The target was a YcnI-like domain-containing protein from the fungal family Lichtheimiaceae, possibly just one domain of it. The site consisted mostly of beta strands rich in valine, threonine and serine, with a few neighbouring loops.

Target sequence: MVSTTRRTGSLFALLGFMALATEAHVTFTTDETLPGVQLNTSLAVGHGCDGSPTVSLAVSVPENVTTVEPQEIPGWNLTLTHRNGNSGPISNFTWVGGPLDPASYQAFGVLIDVPNVDVSQNNVTLYFPTVQSCQNGTNQWVFQGAEADAEAANQDPAPALIITSTPKNASEESGHGNDHASGDDQSGAQQLFGLSAALVASAFGAAYQFLL

Starting nanobody (VHH) sequence: QVQLVESGGGSVQAGGSLRLSCAASGRTDIILWIAWFRQAPGKERENVAVIVWDSGTTYYAESVKGRFTISRDNAKNTVYLQMNSLKPEDTAVYYCAAEPNPGGKSPDEDLGLYWGQGTQVTVSS

A model of the two together, with the target as the first chain:
């Protein structure tokens, strides 16, 4: 990975993004990472719930992640729940508000302190079960396992982070540190909307509504 | 498996006060938070306030900060929204909603927001 080549990442990002847009999955915009780092990523949300606008995104934090810093987003109240009252690690965090129009796209930013686990023999996957609630209906992105197994169980996969010694490094902003728009977006940080509006699906090509 | 019943809506003149109640029943042991939403005619439903069930921590929309207070009666599984200094733009149907938290494991099918039926608040100038 040293001589990284995001080539694969780029290719997949393009295809994966289009597939994600079509399938409406809630996924991390950067989903591979080194152990023991602070990852800057987002949960990408669109499509609503069968055409109903999203009003909350509730995220469960796996126990081996001791620190998360979900980001404030205009139009949303960020609520935090701790494992032991007000003083323990965050166990859940929820953006409540919007609404997010089902034709629009929003990245919900979060900094995650990735546990320093041993990945010398196998990658380690962390799952962040996420419940997307709409004015009418709910999508439960809570299946913890491979997508093929989720499909076989007729369930929706939880957003996953793969902890690996060779992350794809497809996140160009990660590569330069931070600001470079996600490799998948059409226009990086200049997407005014990257903060408060729909995330533009760059690699993603031309989706205007995300289905745009 | 969480049921919510709102009450306390009504009509009031601008500057007045109302208190809404949201009585929760059923699987209240797994509630993560309870929120009030409101929907004015022709507008999308919007969050007004949130209270975290365990800790009692509260959050408010900017448009109501300082005027509205959300609270919980520990003995009754009831959440209140005290609305003071009401304005005509506060006119809406108010809904309470609850998010259950199954702990992040393979869940039962009852995840997602449970909504009450709503209570009308009308603020006349």
């Amino acid at each position: 990975m040293v001589s990284t080549t995001r080539r694969t990442g780029s290719l997949f990002a393009l295809l994966g993004f289009m597939a994600l847009a079509t399938e409406a999955h809630v996924t991390f915009t950067t989903d591979e990472t080194l152990p023991g780092v602070q990852l800057n990523t987002s949960l990408a949300v669109g499509h609503g719930c069968d055409g109903s606008p999203t009003v909350s995104l509730a995220v469960s934090v796996p126990e081996n992640v001791t620190t998360v810093e979900p980001q404030e987003i205009p139009g949303w109240n960020l609520t935090l729940t701790h494992r032991n009252g007000n003083s323990g690690p965050i166990s859940n965090f929820t953006w409540v508000g919007g609404p997010l129009d089902p034709a629009s796209y929003q990245a919900f930013g979060v900094l995650i302190d990735v546990p320093n686990v041993d990945v010398s023999q196998n990658n380690v996957t962390l799952y962040f079960p996420t419940v997307q609630s709409c004015q009418n209906g709910t999508n439960q992105w809570v299946f913890q396992g491979a997508e093929a197994d989720a499909e076989a169980a007729n369930q929706d996969p939880a957003p996953a982070l793969i902890i690996t010694s060779t992350p794809k490094n497809a996140s160009e902003e990660s590569g330069h540190g931070n600001d470079h728009a996600s490799g998948d977006d059409q226009s990086g940080a200049q997407q005014l909307f990257g903060l408060s509006a729909a995330l533009v699906a760059s690699a993603f090509g031309a989706a205007y509504q995300f289905l745009l | 498996q969480v049921q919510l019943v709102e009450s306390g809506g009504g009509s009031v003149q601008a500057g007045g006060s109302l208190r809404l109640s949201c009585a929760a029943s059923g699987r209240t042991d797994i509630i993560l938070w309870i929120a009030w939403f409101r929907q004015a005619p022709g507008k999308e439903r919007e969050n007004v306030a949130v209270i975290v069930w365990d800790s009692g921590t509260t959050y408010y929309a900017e448009s109501v900060k300082g005027r509205f207070t959300i609270s919980r009666d520990n003995a009754k599984n009831t959440v209140y929204l005290q609305m003071n200094s009401l304005k005509p733009e506060d006119t809406a149907v108010y809904y309470c909603a609850a998010e259950p938290n199954p702990g992040g494991k393979s869940p039962d099918e009852d995840l997602g927001l449970y909504w009450g039926q709503g209570t009308q608040v009308t603020v006349s100038s």

The structures and binding effects described here, however plausible, were computed rather than measured. Numbering runs sequentially along each chain, not by an antibody scheme.

Of the nanobody's three binding loops, CDR1 and CDR2 lay near target T79, T94 and V96, while CDR3 ran along target V131, S133 and Q140. Framework residues also took part. Each trial modified the current lead, initially this starting design, and was compared with it.

## Trial 1: W33L + L111Y

In CDR1, W33 touched target S56, T94 and V96 and hydrogen-bonded to T94. In CDR3, L111 lay against target V131, Q140 and V142. With W33L + L111Y, predicted affinity fell, and the lead stayed unchanged. L33 reached target T79 but lost S56 and the hydrogen bond, while Y111 kept only Q140. Poorer coverage at either position could have been responsible.

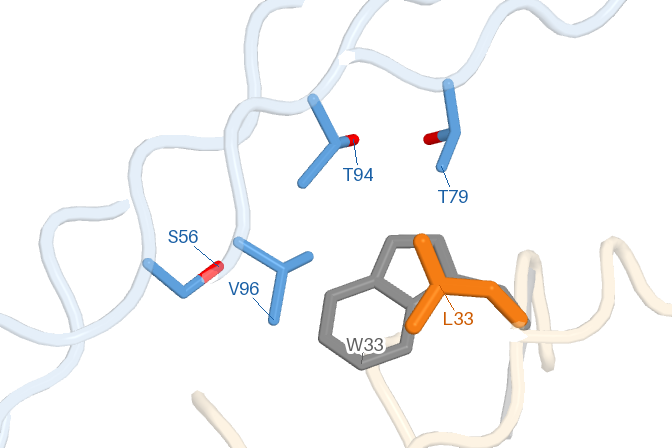
W33L, with the old side chain gray, the new one orange, and target S56, T79, T94 and V96 blue. The close-ups each come from a single predicted structure, whose polar contacts are dashed; the discussion ignores those that don't recur across predictions.

## Trial 2: P107V + G112A

In CDR3, P107 rested on target V142, and G112 grazed target V131, S133 and T138. For the P107V + G112A variant, computed binding strength shrank sharply, and it was dropped. A112 met target T138, but V107 had no steady partner, and binder L113 lost its backbone hydrogen bond to target S133. Proline's rigidity or glycine's freedom may have helped align the loop.

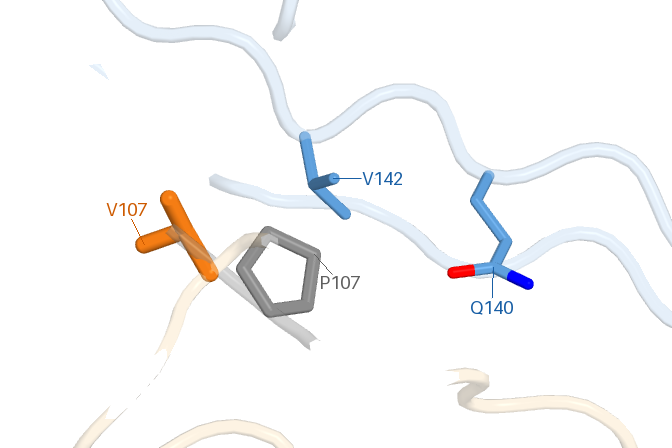
P107V beside target Q140 and V142.

## Trial 3: E99D + G104A + P107F

Within CDR3, E99 touched target A58 and P107 touched target V142, while G104 had no steady contact. Swapping in E99D + G104A + P107F left a far weaker predicted binder, which was discarded. It could not be placed reliably on the target, so no contacts were available to explain the loss.

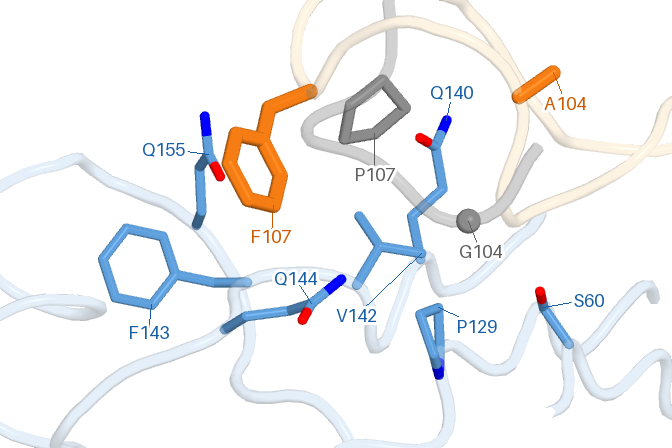
P107F and G104A near target S60, P129, Q140 and V142.

## Trial 4: Y59M + P107V + G112L

In CDR2, Y59 lay across target N77, L78 and T79. Binder P107 met target V142, and G112 skimmed the strands around target S133. The modelled affinity of Y59M + P107V + G112L came out far behind the current lead, which stood. No dependable binding arrangement emerged. As in trial 2, changing positions 107 and 112 may have distorted CDR3, though losing the tyrosine could also have mattered.

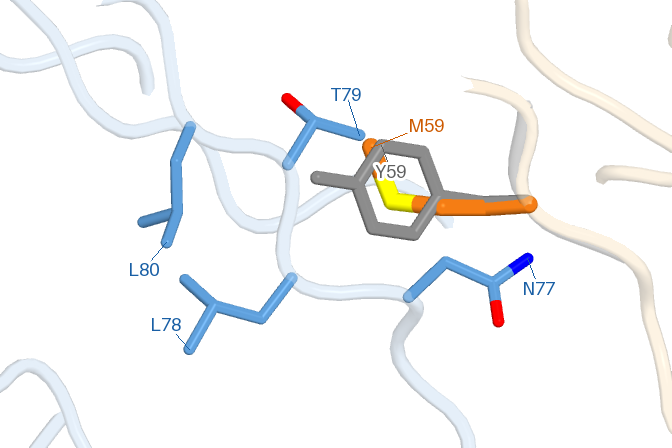
Y59M, laid onto the earlier design's pose, beside target N77, L78, T79 and L80.

## Trial 5: W33F + V52T

Binder W33 covered target S56, T94 and V96, while V52 in CDR2 only brushed target T79, L80 and T81. Once the binder was modified through W33F + V52T, its predicted affinity rose, making it the current lead.

F33 kept target T94 and V96 without the hydrogen bond, and T52 remained marginal. Target S56 gained a hydrogen bond from binder E99 and contact with binder L113. The smaller ring may have let these neighbours settle closer, although neither substitution was tested alone.

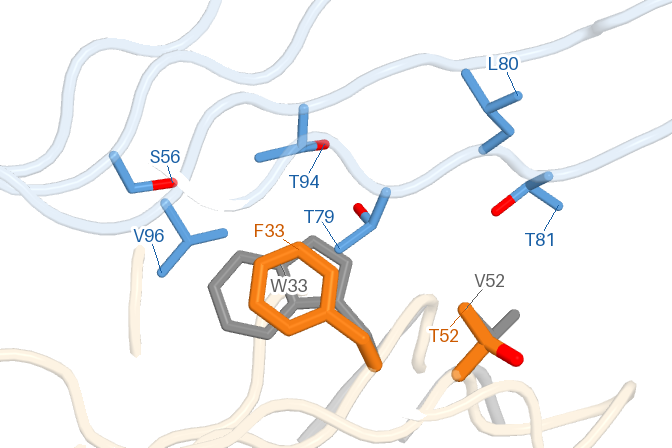
W33F and V52T among target S56, T79, T94 and V96.

## Trial 6: F33M + Y59L + L113T

Binder F33 sat on target T94 and V96, and Y59 on target N77 to T79. L113 touched target S56 and S133, with a backbone hydrogen bond to the latter. Expected binding strength shrank greatly for F33M + Y59L + L113T, which was set aside. Its placement was uncertain, but losing two rings and a leucine plausibly removed too much nonpolar surface.

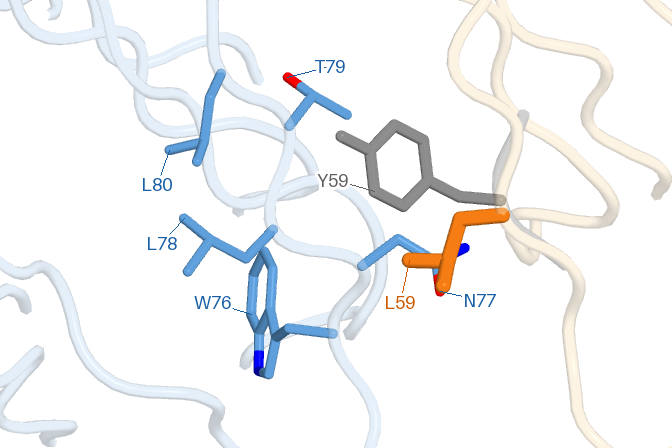
Y59L, laid onto the earlier design's pose, near target W76 to L80.

## Trial 7: L32D + N101D + P102I

In CDR1, L32 touched target T81 and N92. In CDR3, N101 hydrogen-bonded to target N92, and P102 rested on target A58 and V131. Swapping in L32D + N101D + P102I gave a stronger predicted binder, and all three were carried forward.

D32 hydrogen-bonded to target T81, D101 kept the bond to N92, and I102 spread over target A58, V59, S60, N92, T130 and V131. Binder Y59 also gained a hydrogen bond to the target's L78 backbone. Isoleucine's branched, nonpolar side chain probably suited this patch of small residues, though the new polar contacts may have contributed.

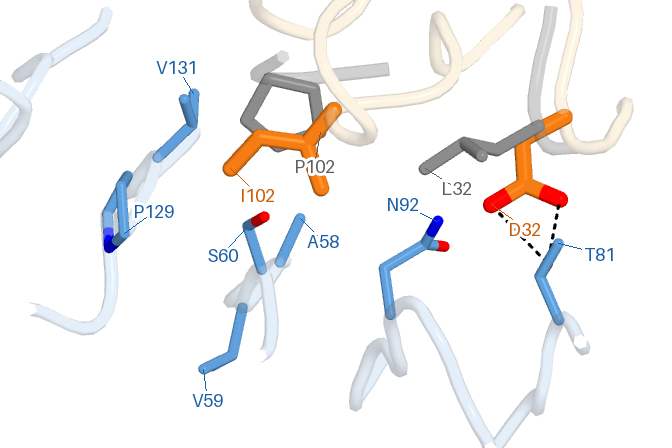
P102I and L32D with target A58, V59, S60, T81, N92 and V131.

## Trial 8: E99Q + D108Q

In CDR3, E99 hydrogen-bonded to target S56, while D108 had no lasting contact. Set against the current lead, the computed affinity of E99Q + D108Q came out ahead, and this variant took its place.

Q99 only grazed target S56, A58 and S133, and Q108 just reached target Q155. Binder P107 gained a backbone hydrogen bond to target Q140, but D101 lost its bond and I102 some of its reach. These mixed contacts did not explain the gain. Removing negative charges may have lowered the cost of shedding water on binding.

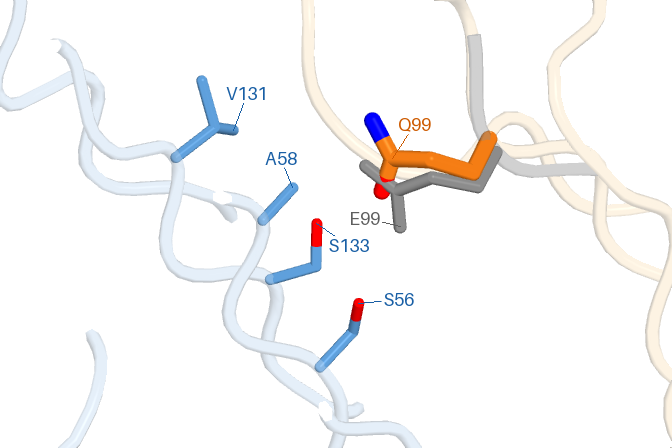
E99Q near target S56, A58, V131 and S133.

## Trial 9: Y59F + D110T

Binder Y59 covered target N77 to T79 and bonded to the L78 backbone, while D110 in CDR3 brushed target Q140. With Y59F + D110T, predicted affinity held about steady, so the lead was retained. F59 covered the same residues without the hydrogen bond, and T110 stayed peripheral. The tyrosine hydroxyl appeared dispensable, though a new bond from binder Q99 to target S56 may have compensated.

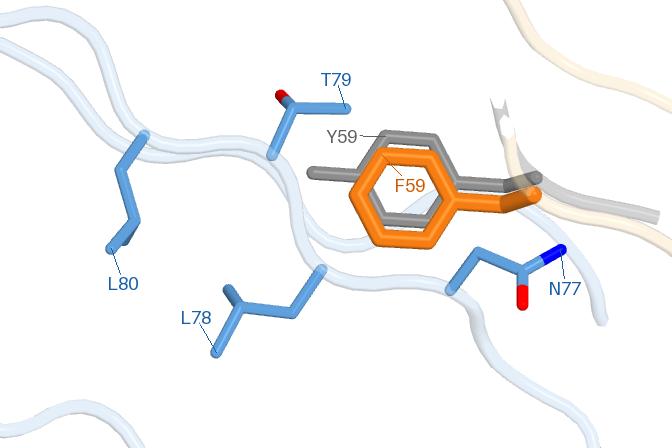
Y59F against target N77, L78, T79 and L80.

## Trial 10: P107Y + L111Q

Binder P107 touched target V142 and Q155, L111 touched target V131 and Q140, and both made backbone hydrogen bonds to Q140. For P107Y + L111Q, modelled binding strength shrank steeply, and the pair was rejected. Y107 met target P129 instead, Q111 scarcely made contact, and binder E109 also lost its backbone bond to Q140. Proline and leucine had probably helped hold this stretch against the target.

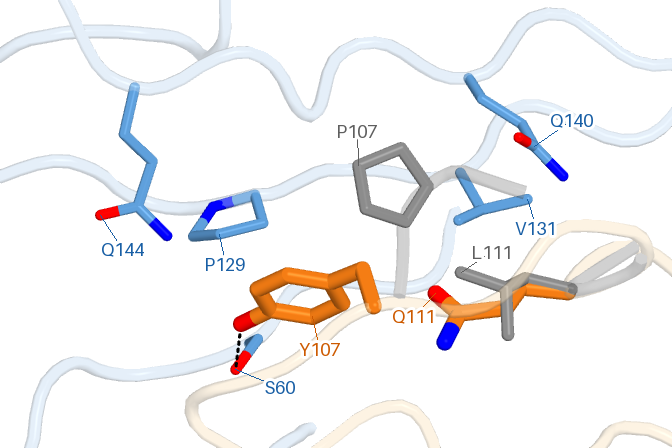
P107Y and L111Q, with the old binder laid onto the new pose, near target P129, V131 and Q140.

## Trial 11: G103P + L111Y

In CDR3, G103 skimmed target S60, and L111 engaged target V131 and Q140. Introducing G103P + L111Y left a much weaker predicted binder, which was not kept. Both new residues preserved those contacts, although binder P107 lost target V142. So small a change hardly explained the drop. Proline may have strained the loop, or tyrosine may have fitted awkwardly.

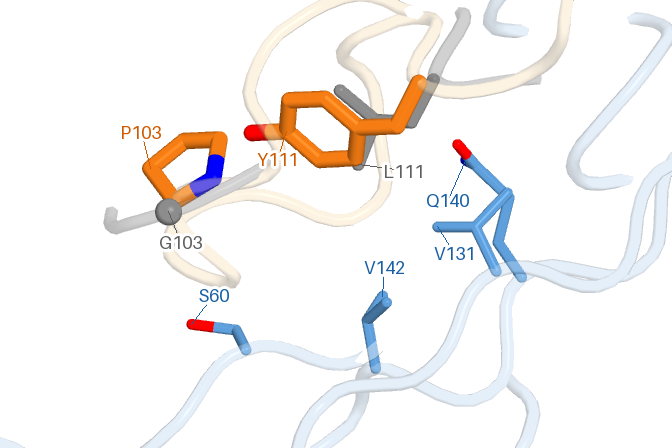
L111Y and G103P with target S60, V131, Q140 and V142.

## Trial 12: L111G + L113F

Binder L111 lay on target V131 and Q140, and L113 on target S56 and S133. The expected affinity of L111G + L113F came out far behind, leaving the current lead in place. The variant had no trustworthy position on the target. Glycine removed a side chain while phenylalanine added bulk, and either could have unseated CDR3.

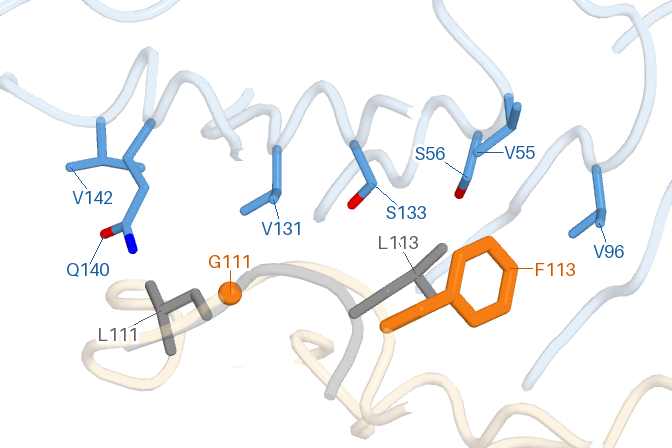
L113F and L111G near target S56, V131, S133 and Q140.

## Trial 13: D32H + Y59V

Binder D32 hydrogen-bonded to target T81, and Y59 spanned target N77 to T79. When the binder took on D32H + Y59V, its computed affinity fell, and neither substitution was kept. H32 preserved the bond and added contact with target N92, but the new valine reached only target N77. It was probably too short to cover the strand as a ring could.

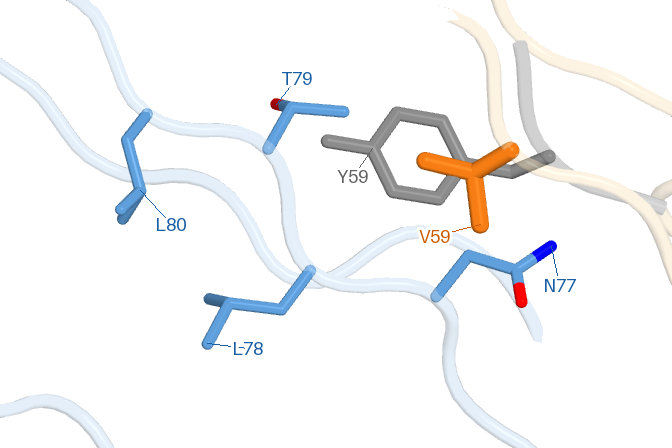
Y59V beside target N77, L78, T79 and L80.

## Trial 14: F33L + D101L

Binder F33 rested on target T94 and V96, while D101 lightly touched target N92. For F33L + D101L, predicted binding strength persisted at about the same level, and the lead stood. L33 kept both partners and added target T79, and L101 settled against N92. Binder P107, however, lost its hold on target Q140 and V142, so gains and losses may have cancelled.

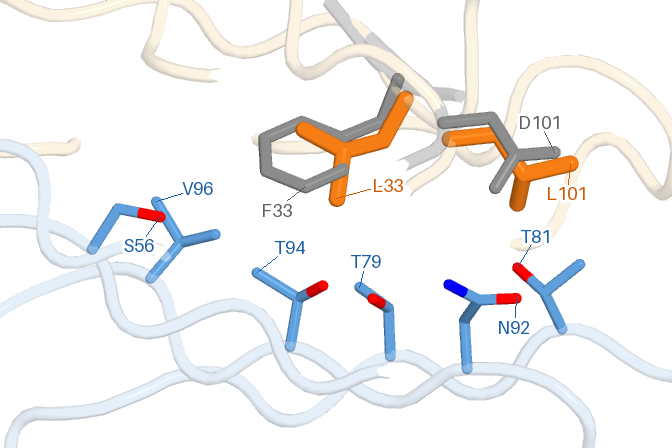
F33L and D101L among target T79, N92, T94 and V96.

## Trial 15: Y59F + E109D

Binder Y59 lay along target N77 to T79, and E109 made a backbone hydrogen bond to target Q140. Swapping in Y59F + E109D left a binder predicted to be about equally good, and the lead was unchanged. D109 kept the bond, consistent with backbone bonding depending little on side-chain length. F59 held only target N77 this time, perhaps offset by new bonds from binder Q99 and D101 to target S56 and N92.

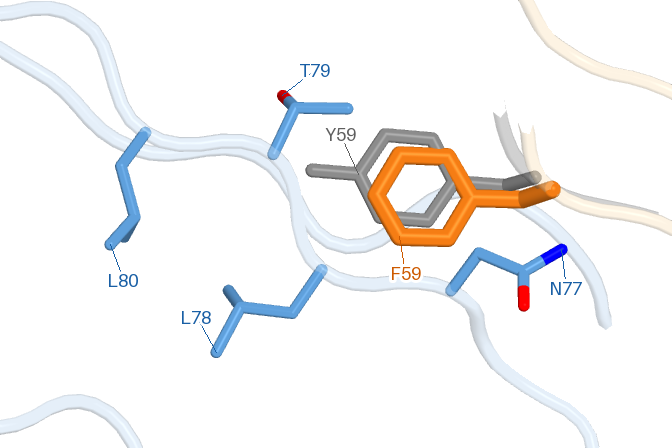
Y59F with target N77, L78, T79 and L80.

## Trial 16: F33V + L113T

Binder F33 covered target T94 and V96, and L113 covered target S56 and S133. The modelled affinity of F33V + L113T came out far behind the current lead, and the variant was discarded. V33 touched only target T79. T113 kept the backbone bond to S133 and added another hydrogen bond, but lost leucine's packing. Extra polar bonding apparently could not replace the coverage of larger side chains.

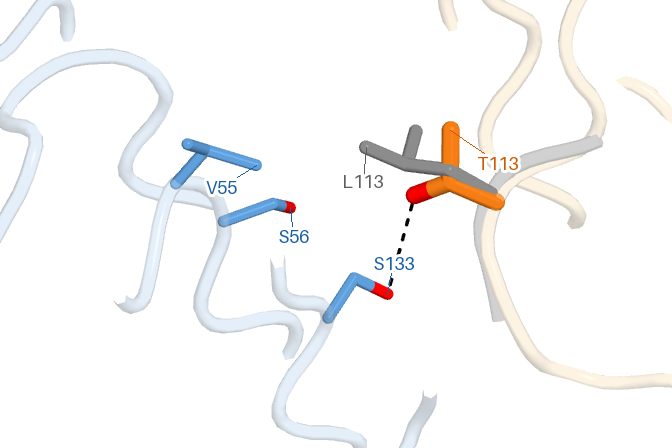
L113T beside target V55, S56 and S133.

## Trial 17: T52Y + D101T

Binder T52 rested on target T79, and D101 grazed target N92. With T52Y + D101T, predicted affinity fell sharply, and the lead remained. Y52 still met T79 and T101 still grazed N92, so the contacts did not explain the result. Crowding by the much larger tyrosine was one possibility.

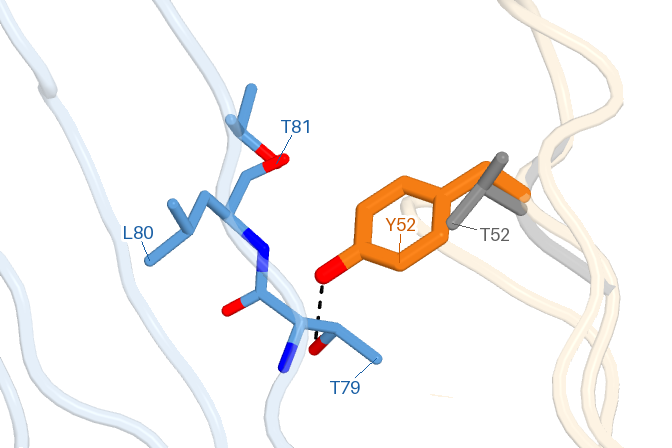
T52Y near target T79, L80 and T81.

## The resulting design

The best design overall came from trial 8. It carried L32D + W33F + V52T + E99Q + N101D + P102I + D108Q and was predicted to bind far better than the start, with a confidently modelled interface.

Final sequence: QVQLVESGGGSVQAGGSLRLSCAASGRTDIIDFIAWFRQAPGKERENVAVITWDSGTTYYAESVKGRFTISRDNAKNTVYLQMNSLKPEDTAVYYCAAQPDIGGKSPQEDLGLYWGQGTQVTVSS

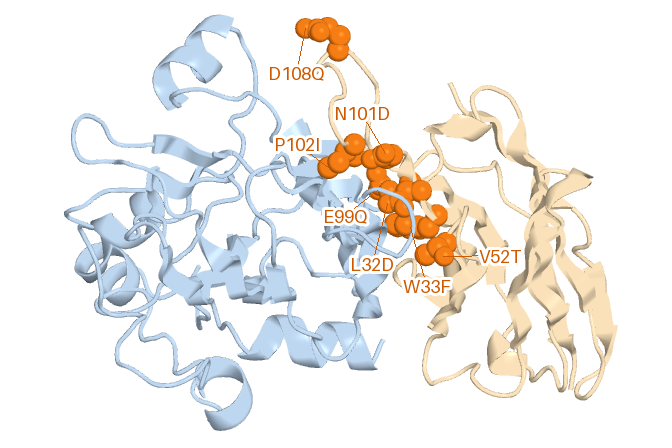
The final complex, with the target pale blue, the binder pale orange, and side chains differing from the start as orange spheres.

## What the predictions favored

Because substitutions came in groups, preferences at single positions remained inferences. The predictions favored a CDR3 whose positions 107, 109 and 111 made backbone hydrogen bonds to target Q140, and whose position 113 made one to target S133. Proline at 107 and leucines at 111 and 113 supplied the packing, and every variant replacing any of them fared worse. Isoleucine at 102 covered the patch around target A58 and V131, while neutral glutamines at 99 and 108 were jointly preferred to acids.

Elsewhere on the binder, position 33 suited phenylalanine or leucine over target T94 and V96, and position 59 an aromatic ring along target N77 to T79. The best design placed a hydrogen-bonding aspartate at 32 and a compact threonine at 52. Framework F37, E44, R45, N47 and W115, never varied, added contacts around target V55, N77, V96 and Q135.

The predictions argued against valine at binder 33 or 59, a bulky ring at 52, replacing the CDR3 glycines, and trading the leucines at 111 and 113 for smaller, polar or aromatic side chains.